# Mutating a nanobody against a putative Se/S carrier protein-like domain

The target was a putative Se/S carrier protein-like domain-containing protein from Gammaproteobacteria.

Target sequence: MTEYLFLFHSTVGVIQTRKALQAAGMTFRVADIPRQLRGGCGLCVYLHCQPGEEERWVIPGHTESIYRLEQGDWHCVATFDAPAR

Starting nanobody (both chains numbered sequentially): QVQLVESGGGLVQAGGSLRLSCAASRRTSDFFYVAWFRQAPGKEREFVAKIRLISNRTTYGDSVKGRFTISRDNAEYLVYLQMDSLKPEDTAVYYCAARRLAGGGPGPDDPDYWGQGTQVTVSS

Predicted structure:
């Protein structure tokens, strides 16, 4: 099991991701973004899963980025563009 | 309401090559993965290949490793199965399947959507 942190382009992504994780019975946590990431402004989702399984919870257009916890530090492992207007 | 349509099946001689296509009614980036399965008469359905569409990570069944290649096109509606060094044992109906992002069925690996299948026949 590895810990992942999800960032979003907006609160819509947080709400939709929480809803999907709840429906699947996953253990997760919604919390303030750590200060070392994005200036600590907004909400993020924490999730524990096997490496590679975190991709399942991406919501196209809403998920901004994914970080993996490695030796006490968050390392970015994926980024996603905002949706076209 | 996703539709998956396979094409490219047919008759080919042993040692030959064939490329299957899976056309999706939605962008493939909306899926967690697209996969190929096959089923020969009287046998259980067998996993062939899978591509995870966020990372492009690929996985293959032991019986096809090194001979088959799964890939996607840049237009985001097609997934391919390139089948090289074909053997009579590869004769089967080949099915495209997909699993949705942020949802789907209760099993961790179960596909949500299945195509109708395309016949591949490899003559000796």
């Amino acid at each position: 099991m590895t810990e992942y942190l999800f960032l979003f382009h907006s609160t819509v992504g947080v709400i939709q991701t929480r809803k999907a994780l709840q429906a699947a019975g996953m253990t997760f946590r919604v919390a303030d973004i750590p200060r070392q990431l994005r200036g600590g402004c907004g909400l993020c989702v924490y999730l524990h899963c096997q490496p590679g399984e975190e991709e399942r919870w991406v919501i196209p257009g809403h998920t901004e980025s994914i970080y993996r916890l490695e030796q006490g530090d968050w390392h970015c492992v994926a980024t996603f563009d905002a949706p076209a207007r | 309401q996703v539709q998956l349509v396979e094409s490219g099946g047919g008759l080919v001689q042993a040692g030959g090559s064939l490329r299957l296509s899976c056309a999706a009614s939605r962008r493939t980036s909306d899926f967690f993965y697209v996969a190929w399965f096959r089923q020969a008469p009287g046998k259980e359905r067998e996993f062939v290949a899978k591509i995870r569409l966020i990372s492009n990570r690929t996985t293959y069944g032991d019986s096809v490793k090194g001979r088959f290649t799964i890939s996607r096109d840049n237009a985001e509606y097609l997934v391919y199965l390139q089948m090289d060094s074909l053997k009579p044992e590869d004769t089967a109906v080949y099915y495209c399947a997909a699993r949705r992002l942020a949802g789907g069925g209760p099993g961790p690996d179960d596909p949500d959507y299945w195509g109708q299948g395309t016949q591949v026949t490899v003559s000796s």

All structures and binding effects here are model predictions, not experimental findings.

## D30->P, F32->Y, R99->K

The predicted interface was more stable, making this mutant the running best. In CDR1, Y32 kept phenylalanine's contacts with target E55 and R56 and added a hydrogen bond to target G52's backbone, plausibly through its hydroxyl. P30 lost aspartate's faint touch on target P60, while K99 in CDR3 left a positive charge near R56. Binder R52 now rested against G52. No mutation could be credited alone.

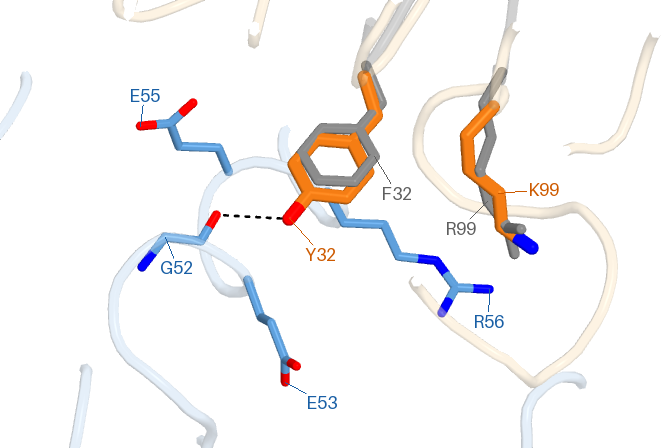
F32->Y and R99->K near target G52, E55 and R56, with old side chains gray, new ones orange and target residues blue. Here and below, any dashes link polar atoms that lie close in one sampled model; the text goes by what most predictions agree on, which may be fewer bonds.

## Y32->W, R52->I, G103->A

Predicted affinity fell sharply, and the binder could not be placed reliably. Tryptophan lacked Y32's hydroxyl, and isoleucine shortened the CDR2 side chain that had met target G52. Alanine added a methyl where CDR3's backbone had bonded to target R56. The culprit was unclear.

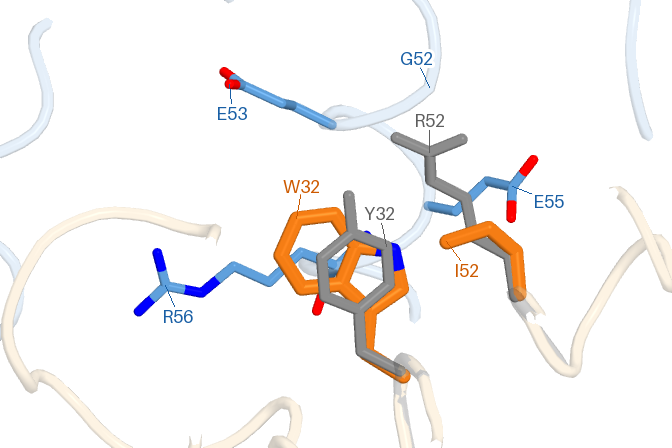
Y32->W and R52->I overlaid on the earlier pose, near target G52, E55 and R56.

## L101->R, A102->W, P108->R

With these CDR3 mutations, the binder was expected to bind far worse, with no dependable pose. L101 had lain against target R56 and P60, A102 had bonded backbone to backbone with R56, and P108 had touched target E53. Extra positive charge near R56 or crowding at 102 may have hurt.

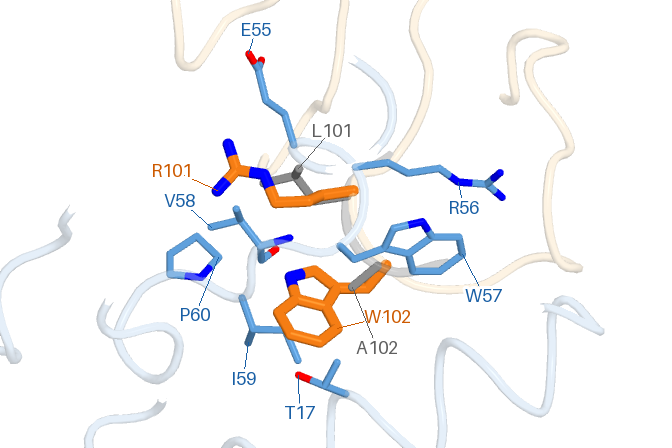
A102->W and L101->R overlaid on the earlier pose, near target R56, I59 and P60.

## S55->G, G103->Y, P108->I

This mutant was dropped for much weaker predicted binding. Glycine removed the CDR2 hydroxyl that had hydrogen-bonded to target E55. The bulky tyrosine and loss of proline may also have reshaped CDR3 beside target R56 and E53, though no trustworthy pose showed this.

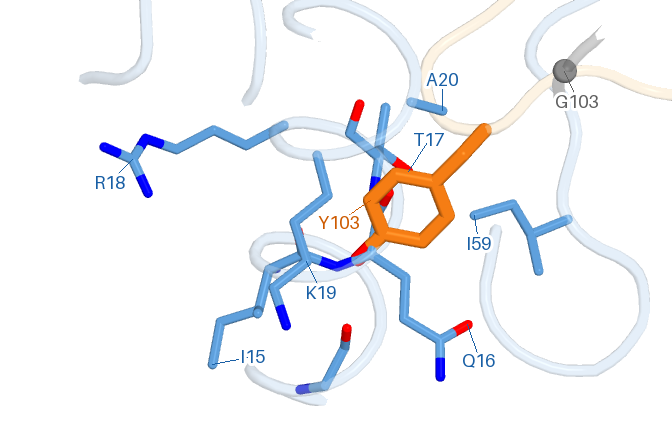
G103->Y overlaid on the earlier pose, near target Q16, T17, A20 and I59.

## Y32->I, S55->T, R100->K

The modelled interface was far less stable, its geometry unresolved. Isoleucine could not supply Y32's side-chain bond to target G52. Threonine kept a hydroxyl for target E55 but added a branch, while lysine conservatively replaced a residue that had only grazed target R56.

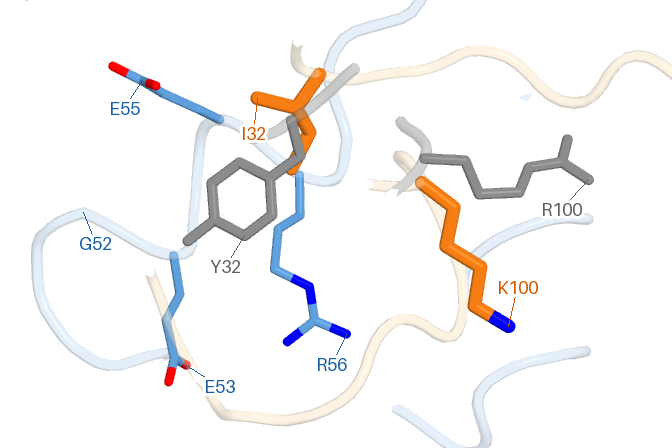
Y32->I and R100->K near target G52, E55 and R56.

## S55->T, A102->E, G105->S

Affinity was predicted to be badly compromised, and no convincing complex emerged. Glutamate might seem a match for target R56, but binder A102 and G105 had both held that residue through their backbones. Larger side chains may have disturbed this fit, although S55->T was again a suspect.

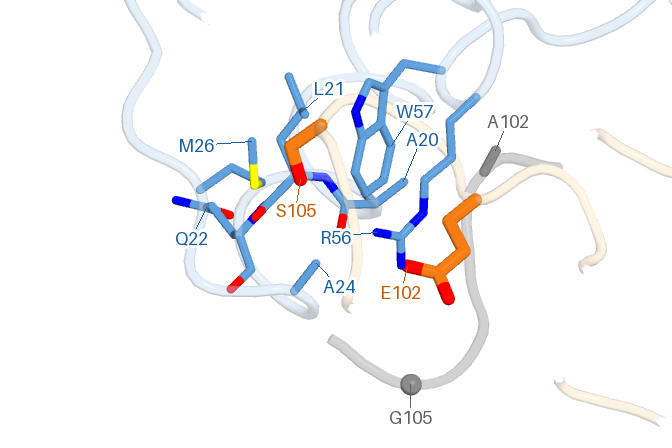
A102->E and G105->S overlaid on the earlier pose, near target A20, R56 and W57.

## Y32->Q, K99->M, G104->S

The model expected far poorer binding and settled on no pose. Methionine removed the like charge near target R56, and G104 had hardly met that residue. Losing Y32's ring against target E55 and R56 could have outweighed any electrostatic relief.

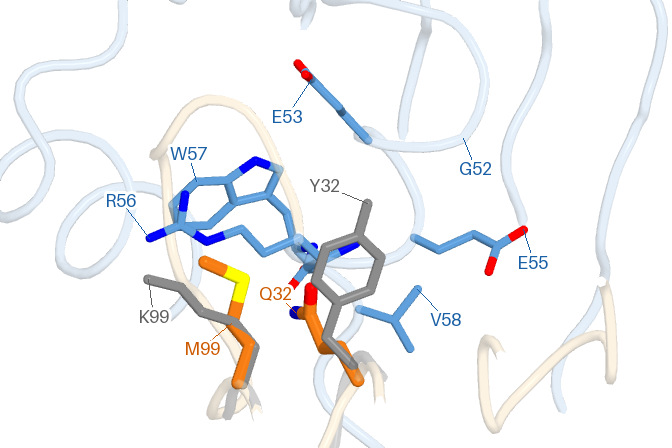
Y32->Q and K99->M overlaid on the earlier pose, near target G52, E55 and R56.

## Y32->H, L101->T, G103->D

This mutant was set aside, with predicted binding far weaker and placement uncertain. Histidine and threonine offered less reach than the side chains that had flanked target R56. Aspartate supplied a complementary charge, but sacrificed a glycine whose backbone had bonded to R56.

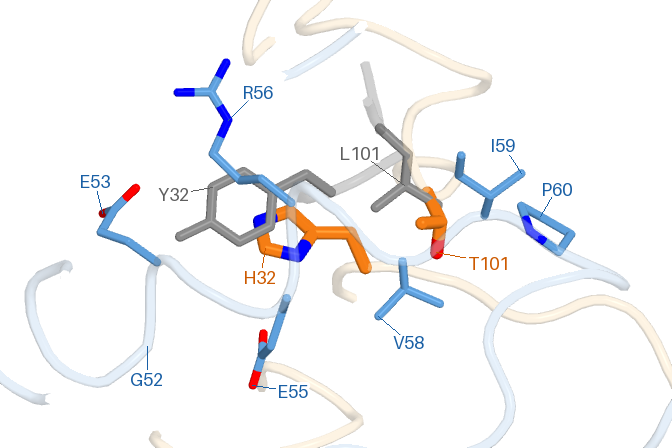
Y32->H and L101->T near target G52, R56 and P60.

## Y32->R, R52->H, G104->T

The computed interface was greatly destabilized, leaving no credible pose. Both binder residues that had met target G52 changed, and arginine at 32 risked repelling target R56. Threonine may also have restricted the glycine-rich CDR3.

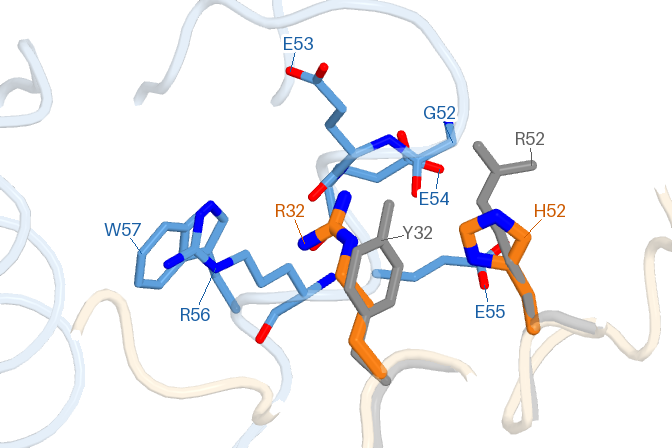
Y32->R and R52->H overlaid on the earlier pose, near target G52, E55 and R56.

## P30->L, I54->A, G107->F

Predicted affinity dropped steeply, without a reliable binding mode. P30 had made no lasting contact, and G107 had only brushed target R56. CDR2's I54, however, had nestled against target E55, V58 and F80, so trimming it to alanine plausibly cost hydrophobic contact.

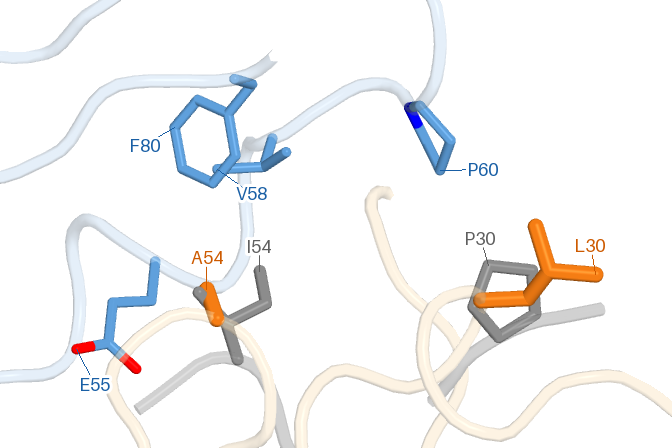
I54->A and P30->L near target V58, P60 and F80.

## Y32->H, L101->I, G103->I

The binder was expected to hold the target far less well, and its position was undetermined. Histidine again replaced the tyrosine that had reached target G52. The isoleucines branched close to the backbone, possibly distorting the CDR3 stretch that had followed target R56.

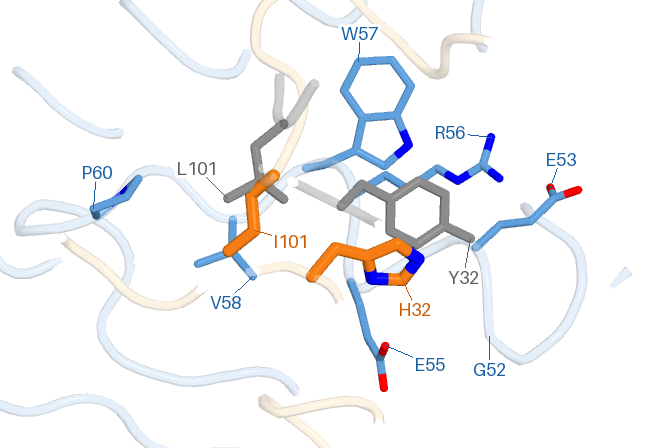
Y32->H and L101->I near target G52, R56 and P60.

## I54->M, A102->Q, G105->R

This mutant was discarded for a large predicted loss of binding, with no clear pose. Methionine stayed hydrophobic but changed the shape facing target V58 and F80. Two small residues whose backbones had bonded to target R56 became long ones, perhaps crowding it.

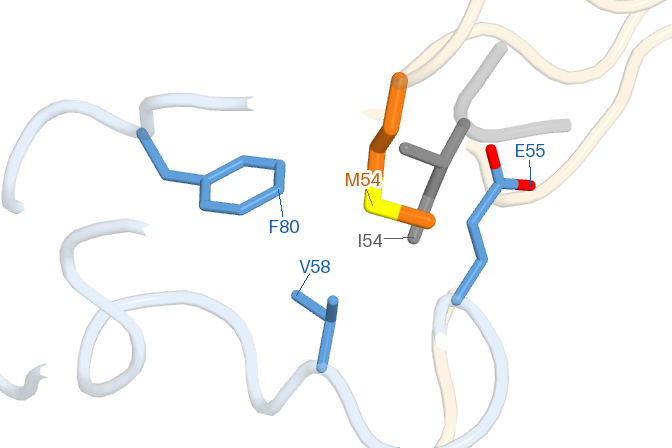
I54->M near target E55, V58 and F80.

## Y32->F, L101->W, P106->G

The predicted interface was much less stable and could not be pinned down. The starting design had bound with F32 in the model, so suspicion fell more on CDR3. Tryptophan added bulk beside target R56 and P60, and glycine may have loosened P106's backbone bond to R56.

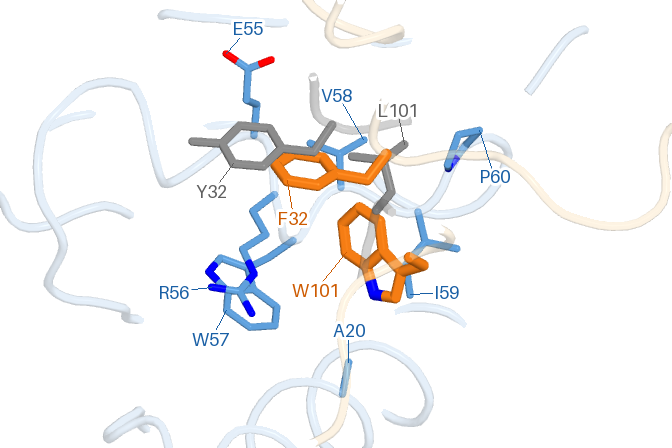
L101->W and Y32->F near target E55, R56 and P60.

## S55->N, L101->Y, P106->N

Computed affinity was severely reduced, and no pose was persuasive. Asparagine changed the reach of the hydrogen-bonding group facing target E55. Near target R56, another large ring at 101 came with another loss of proline at 106, so their effects remained entangled.

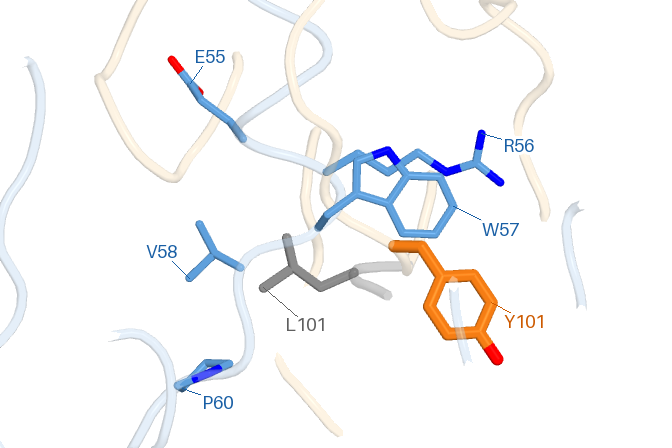
L101->Y overlaid on the earlier pose, near target R56, V58 and P60.

## R52->H, I54->F, K99->W

The binder was predicted to bind far worse, with no firm placement. Rings replaced side chains beside target G52, V58 and R56, respectively, and may have fitted poorly. Again, removing K99's charge did not rescue the mutant.

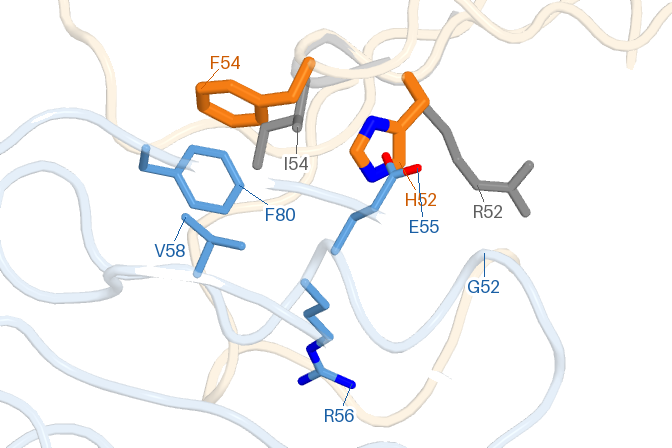
I54->F and R52->H overlaid on the earlier pose, near target G52, V58 and F80.

## Y32->W, R52->V, L101->Q

This mutant was kept as the running best, with stronger predicted binding. Q101 gave up leucine's contact with target P60 but stayed against R56 and hydrogen-bonded to the backbones of target E55, R56 and V58. Its amide plausibly suited the exposed backbone where that helix gave way to a loop.

W32 lost tyrosine's bond to target G52 and lay against E53 and R56. V52 only skimmed target E55, while binder R57 gained a salt bridge to it, perhaps helped by the smaller neighbor. Y32->W had also appeared in a much poorer mutant, so its companions evidently mattered.

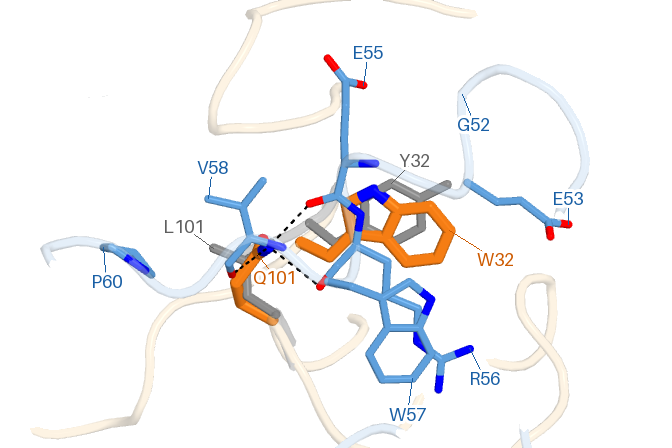
L101->Q and Y32->W near target E53, E55, R56 and V58.

## I54->R, G104->A, P106->I

Against the new running best, the modelled interface was far less stable and lacked a believable pose. Arginine might have paired with target E55, but put charge beside hydrophobic V58 and F80. The CDR3 mutations may also have upset the loop's backbone bonds to target R56.

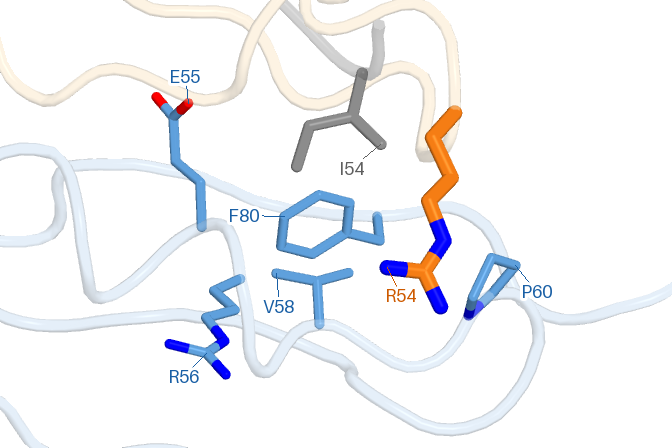
I54->R near target E55, V58 and F80.

## What this target wants from a binder

The overall best carried D30->P, F32->W (by way of tyrosine), R52->V, R99->K and L101->Q. Its predicted binding was far better than the starting design's, though the interface was modelled with only moderate confidence.

Final sequence: QVQLVESGGGLVQAGGSLRLSCAASRRTSPFWYVAWFRQAPGKEREFVAKIVLISNRTTYGDSVKGRFTISRDNAEYLVYLQMDSLKPEDTAVYYCAAKRQAGGGPGPDDPDYWGQGTQVTVSS

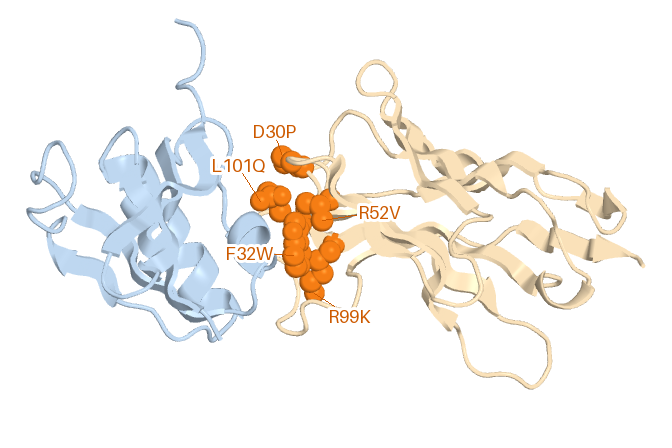
The final complex, with target pale blue, binder pale orange and side chains differing from the start as orange spheres.

The predictions favored a binder built around target E55 and R56. In CDR3, that meant an amide at 101 to meet the target backbone, then small A102, G103 and G105 and rigid P106, all bonding to R56 through their own backbones. P108 and a large aromatic at 32 covered target E53. In CDR2, they favored hydrophobic I54 against target V58 and F80, with S55's hydroxyl and R57's positive charge addressing E55.

The changes to avoid were enlarging binder residues 102 to 105, replacing P106 or P108, and altering I54 or S55. Every such mutant had far weaker predicted binding, but mutations always came in threes, so these are warnings about combinations rather than verdicts on single residues.